This site on an L,D-transpeptidase-like protein from Lacibacter poses a problem of mixed chemistry. Its strands, loops and a helix place greasy and aromatic side chains among lysines, asparagines and exposed backbone groups. A binder has to cover the nonpolar patches while leaving the polar groups with partners or with access to water.

Target sequence: MKLFIAASFLLTGSLISCSANSNSDSSSSSSTSTTAVKKTTTAPATASKSGIRSMQKFNRPQGMVTGPVRIVIDKSDFELRVYDSKGLLAAYPVVFGLKPLEDKFMQGDRRTPEGIFKVVYNKQHKLWRKMLMLDYPTKESYSKFNSRKINGQVPANASIGNGIGIHGVETGNDYFIDRYYNWTNGCISLKNAHIDDLAVYVKAGTTVIIQK

The starting design is a 71-residue minibinder with two helices: MKEIKKQYDRQLDQAYEVYLQQIDALNETSDPDDDEGFIKKYEKIKKKYFEDMDHAFKVMLELYRKAIKEQ

Every structure and effect described here is computed, and none has been confirmed by experiment.

From the binder's first helix, Y8 hydrogen bonds to target N146, D13 pairs with K139, Y16 bonds to D135, and I23 and N27 meet V120. From the second, D35, F38, I39 and Y42 gather around target V120, Y121 and K123, while Y49, F50, M53 and F57 cover P137, Y142, N146 and N162. Each variant is made from the running best and compared with it, and all substitutions are in the binder.

Combining D9E with K46R likely favors complex formation. Position 9, in the first helix, has no lasting contact with the target as either acid. In the second helix, K46 only grazes target N162, whereas R46 also brushes L15 and G163. Binder F57 gains contact with target K149, and binder N27 loses A204. Arginine's broad guanidinium group may suit the polar loop around N162, but these light contacts do not establish which substitution helps. Both carry forward into the running best.

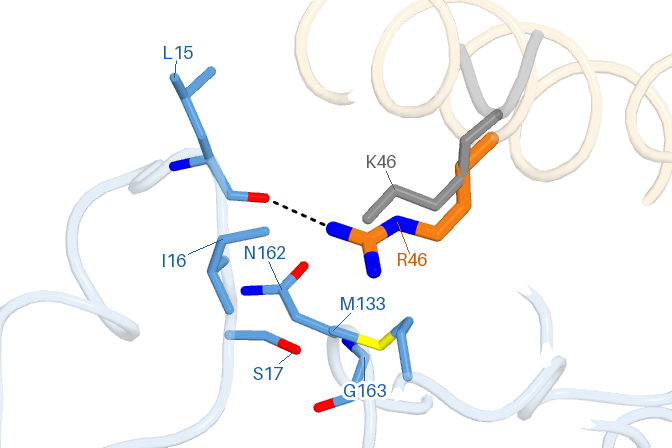
K46R near target L15, N162 and G163, with the old side chain in gray, the new one in orange and target residues in blue. Throughout, dashed lines are the polar contacts of just the one model drawn; the discussion ignores those that don't recur across predictions.

All told, the F38L variant is predicted to bind the target much more weakly. F38, in the second helix, lies against target Y121 and K123, and with leucine the complex can no longer be modelled reliably. Leucine is still hydrophobic, so the inference is that the size and flat face of the ring matter for covering the tyrosine and the lysine's carbon chain. F38 stays.

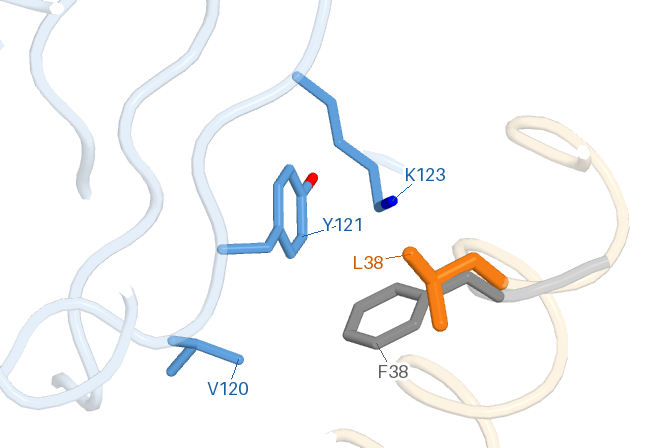
F38L overlaid on the earlier pose, beside target V120, Y121 and K123.

Together, Y42F and M60F render the binder more potent at binding the target, by prediction. F42 rests on target V120, Y121 and M133, just as the tyrosine does by this stage. Position 60, further along the second helix, only skims I150 with either side chain, and binder M53 picks up target K139. Removing a hydroxyl from a largely nonpolar patch could lower the cost of shedding water, though the effect cannot be separated from that of M60F. This variant becomes the running best.

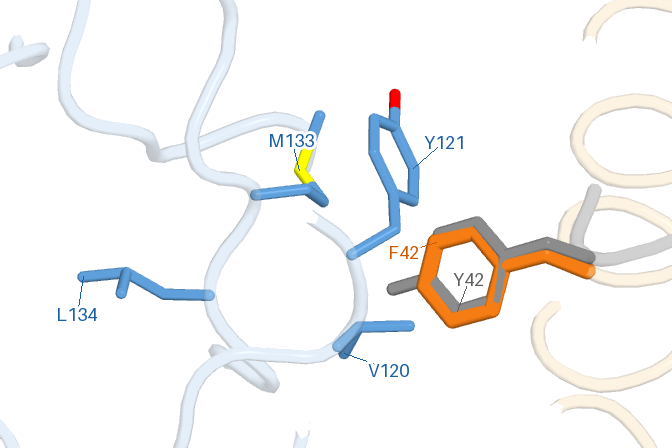
Y42F among target V120, Y121, M133 and L134.

With D35K and M53E, modelled binding to the target gets much worse. Binder D35 forms a salt bridge with target K123, and M53 lies against K139 and Y142. The variant has no dependable placement. Lysine at 35 would bring like charges together, and glutamate at 53 would put a carboxylate where methionine covers an aromatic ring, a cost that nearby K139 may not repay. Either could account for the loss, and neither is kept.

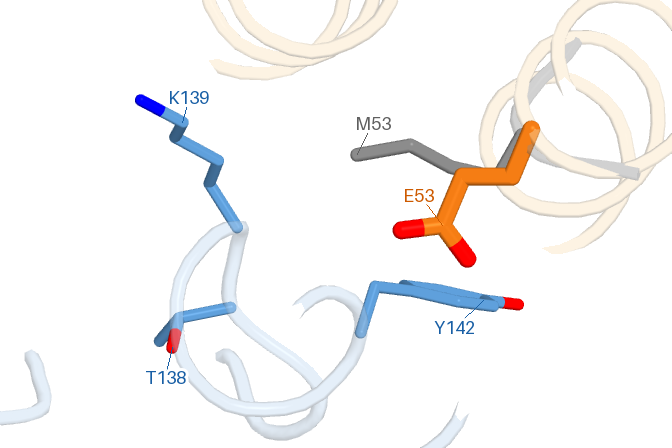
M53E overlaid on the earlier pose, with target T138, K139 and Y142.

L63R likely leaves complex formation about the same. This position, late in the second helix, makes no persistent contact with the target as leucine or arginine, which plausibly explains why a new charge matters so little. The running best keeps leucine.

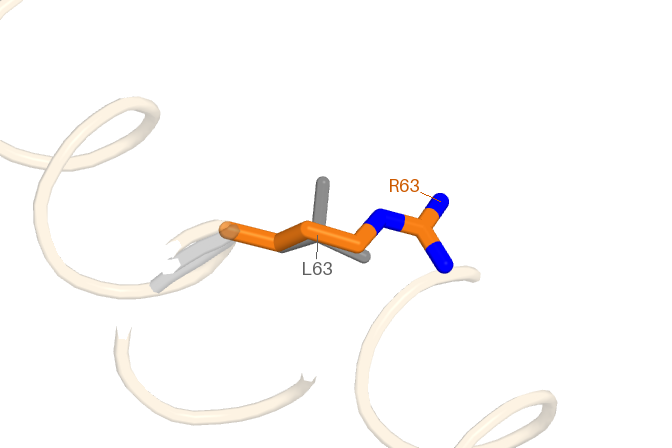
L63R with the old binder overlaid on the new pose, where no target residue is near enough to be drawn.

The variant carrying F42Y and R46N is expected to bind the target far more weakly. The restored tyrosine still meets target V120, Y121 and M133, but where R46 rests against N162, the shorter asparagine only brushes N162 and L15. The binder also settles differently: its F50 gains target G161, its L12 and Y16 lose K139, and its Y19 loses a hydrogen bond to the D135 backbone. Tyrosine at 42 is compatible with the earlier complexes, so the loss of reach and charge at 46 may contribute, although this is not tested alone. Both are dropped.

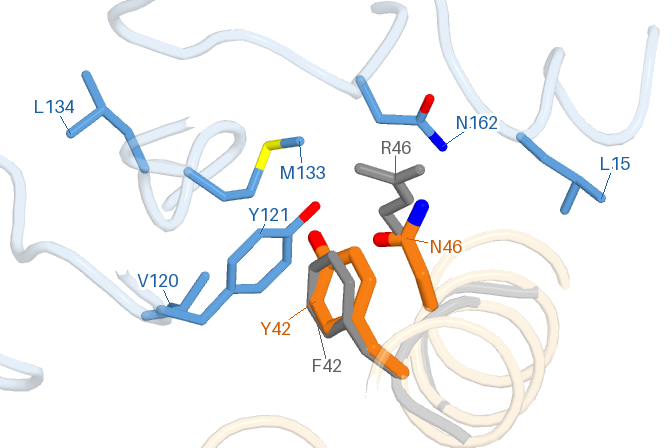
F42Y and R46N with the old binder overlaid on the new pose, near target L15, V120, Y121, M133 and N162.

D13Y is predicted to render the binder far less potent at binding the target. D13, in the first helix, sits against target K139 and forms a salt bridge with it, while the tyrosine variant gives no trustworthy complex. A bulky neutral ring cannot replace the charge pair and may also crowd the lysine. The aspartate remains.

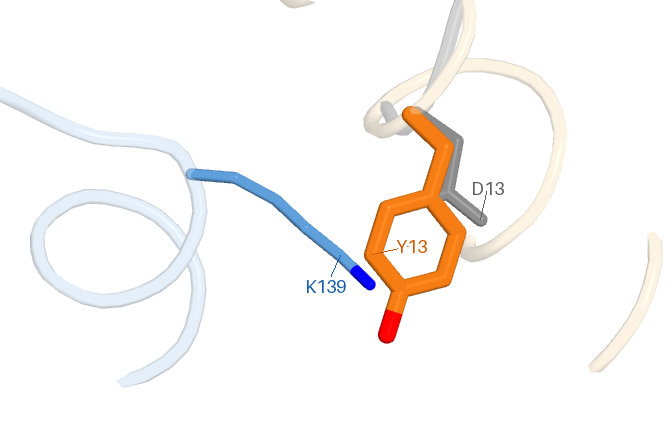
D13Y overlaid on the earlier pose, next to target K139.

When it comes to F42L, computed binding to the target falls sharply. The phenylalanine spans target V120, Y121 and M133, and with leucine the binder's position becomes uncertain. Since both phenylalanine and tyrosine can occupy this patch, it seems to need the breadth of an aromatic ring as well as hydrophobicity. The running best retains F42.

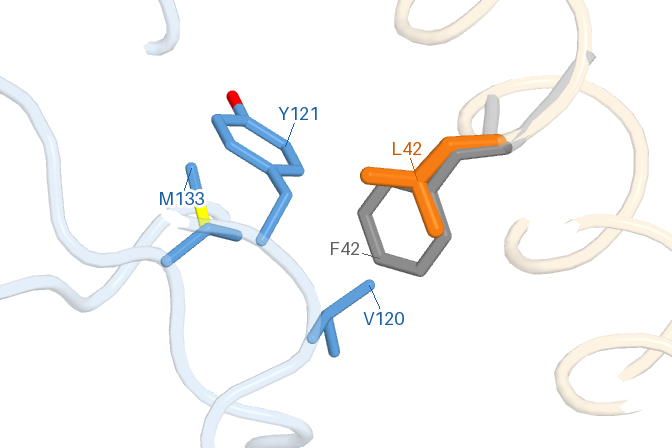
F42L overlaid on the earlier pose, facing target V120, Y121 and M133.

The pairing of Y49K and D54E likely disfavors complex formation strongly. Y49, in the middle of the second helix, hydrogen bonds to the backbone of target P137 and nestles against P137 and Y142, whereas D54 only just reaches Y142. No credible arrangement emerges for the variant. Losing a ring that supplies both packing and a hydrogen bond is the more plausible cause, but the mild change at 54 cannot be excluded. Neither is adopted.

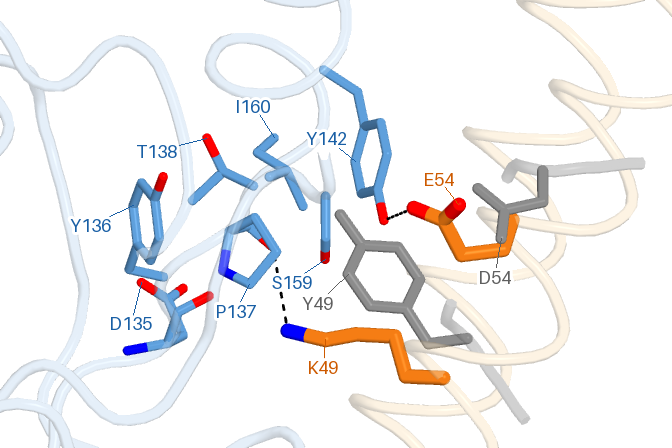
Y49K and D54E with target D135, P137, T138, Y142 and I160.

Overall, the F42I and E43S variant is modelled as binding the target much more weakly. It removes the ring from target V120, Y121 and M133 and shortens a glutamate that lightly touches I16, leaving the docking unresolved. Isoleucine is smaller than phenylalanine and branches close to the backbone, so the result fits a need for a ring at 42, though serine, a poor helix former, may add to the loss. The running best is unchanged.

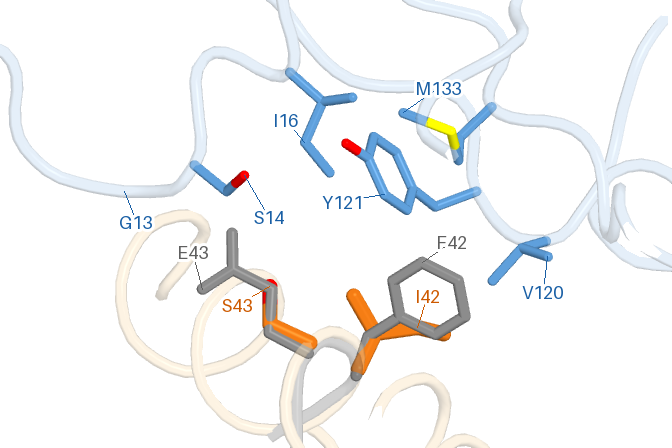
F42I and E43S overlaid on the earlier pose, near target S14, I16, V120, Y121 and M133.

N27V and Y49W together are expected to make the binder much less potent at binding the target. Binder N27 hydrogen bonds to the backbone of target V120, and Y49 to that of P137. The variant cannot be positioned with any certainty. Valine has no polar side-chain group, and tryptophan replaces the hydroxyl with a larger ring whose donor points elsewhere. Both backbone bonds are therefore at risk, with no way to apportion the effect, and the pair is set aside.

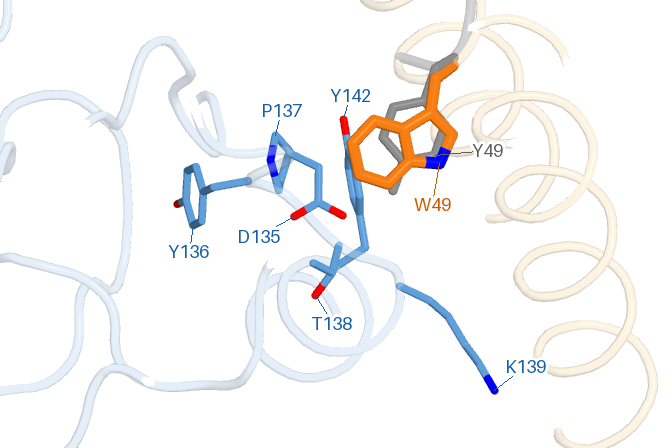
Y49W overlaid on the earlier pose, beside target D135, P137, K139 and Y142.

As for Y8F with E43R, predicted binding to the target gets far worse. Y8, early in the first helix, hydrogen bonds to target N146, and E43 has only its glancing contact with I16. The resulting complex is too uncertain to read. Phenylalanine lacks the hydroxyl for the bond to N146, while arginine reverses a charge one turn from the binder's own R46, so either might be responsible. Neither carries forward.

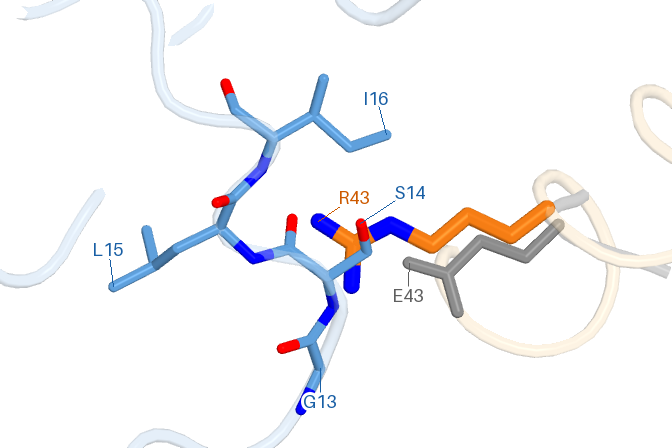
E43R overlaid on the earlier pose, near target G13, S14, L15 and I16.

F57H likely works heavily against complex formation. F57, in the second helix, leans on N146, K149 and I150 of the target's helix, and the histidine variant finds no well-defined binding mode. A smaller, more polar ring presumably covers the isoleucine and the lysine's carbon chain poorly. F57 is retained.

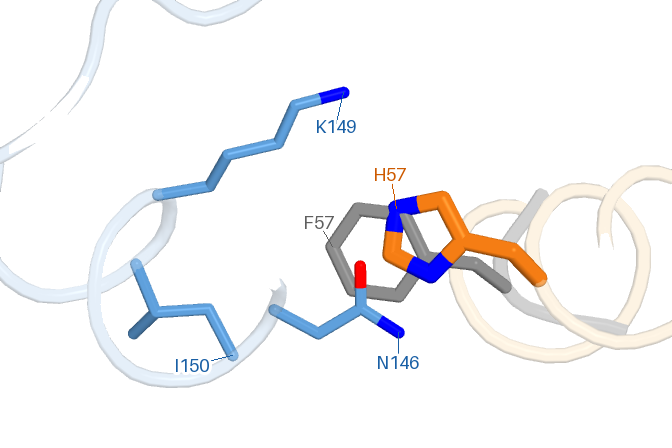
F57H with target N146, K149 and I150.

All told, the F50Q variant is predicted to bind the target much more strongly. F50, in the second helix, sits against target P137, Y142 and N162 without hydrogen bonding. Glutamine keeps the packing with P137 and Y142 and adds hydrogen bonds to Y142, N162 and the backbone of G161, although binder Y16 loses its bond to target D135. An amide can both donate and accept, so it probably satisfies polar groups that phenylalanine merely covers. This variant becomes the running best.

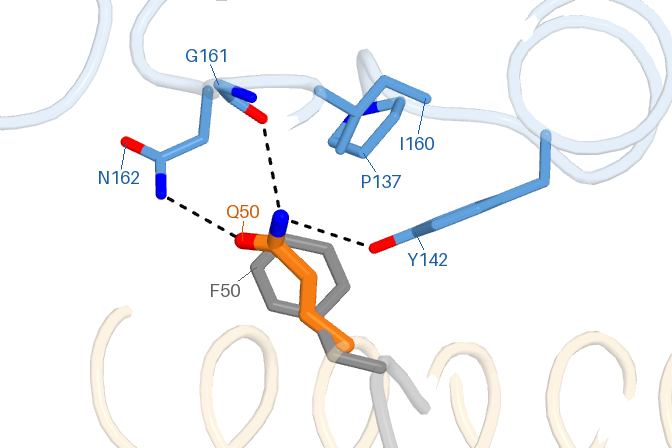
F50Q among target P137, Y142, I160, G161 and N162.

K40W with F42Q renders the binder far less potent at binding the target, according to the prediction. K40, in the second helix, has no regular target partner, while F42 covers V120, Y121 and M133. The variant yields no convincing complex. Unlike position 50, position 42 faces mostly nonpolar side chains, which probably offer an amide little in return for the lost ring. The added tryptophan could also contribute, and both are discarded.

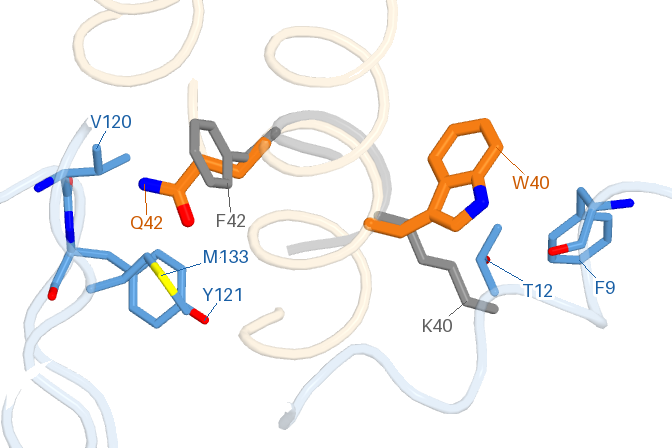
F42Q and K40W overlaid on the earlier pose, with target F9, T12, V120, Y121 and M133.

With I39L, expected binding to the target stays roughly where it is. I39, in the second helix, contacts target Y121 and K123, and leucine keeps only Y121. An aliphatic side chain of the same size appears sufficient here. The running best keeps isoleucine.

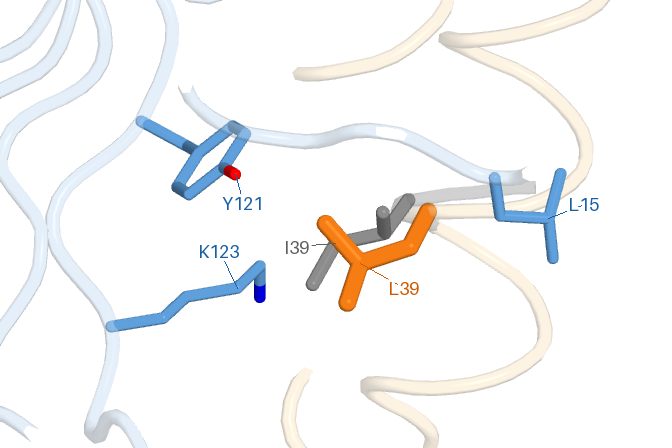
I39L beside target L15, Y121 and K123.

The best design overall carries D9E, Y42F, K46R, F50Q and M60F. It has a confidently modelled interface and is predicted to bind far better than the starting design.

Final sequence: MKEIKKQYERQLDQAYEVYLQQIDALNETSDPDDDEGFIKKFEKIRKKYQEDMDHAFKVFLELYRKAIKEQ

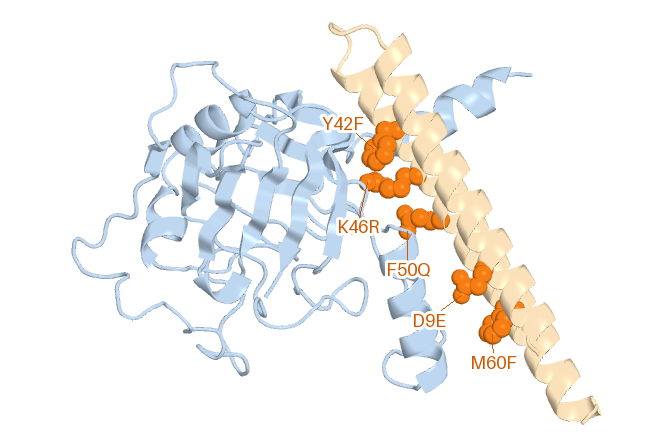
The whole final complex, with the target in pale blue, the binder in pale orange and side chains that differ from the start as orange spheres.

For this target, the predictions favor phenylalanine at binder positions 38 and 42, over target V120, Y121, K123 and M133, and at 57, against N146, K149 and I150. At 50 they favor glutamine, whose amide reaches target Y142, G161 and N162, and at 13 an acid to pair with K139. Evidence from paired substitutions, which is less certain, supports keeping D35 opposite target K123, the hydrogen bonding side chains of Y8, N27 and Y49, the reach of R46 and the nonpolar M53. Leucine is tolerated at 39 and arginine at 63. The changes to avoid are those that trade the rings at 38, 42 or 57 for smaller or more polar groups, remove the acids facing the target's lysines, or leave the polar groups around N162 covered without a hydrogen bonding partner.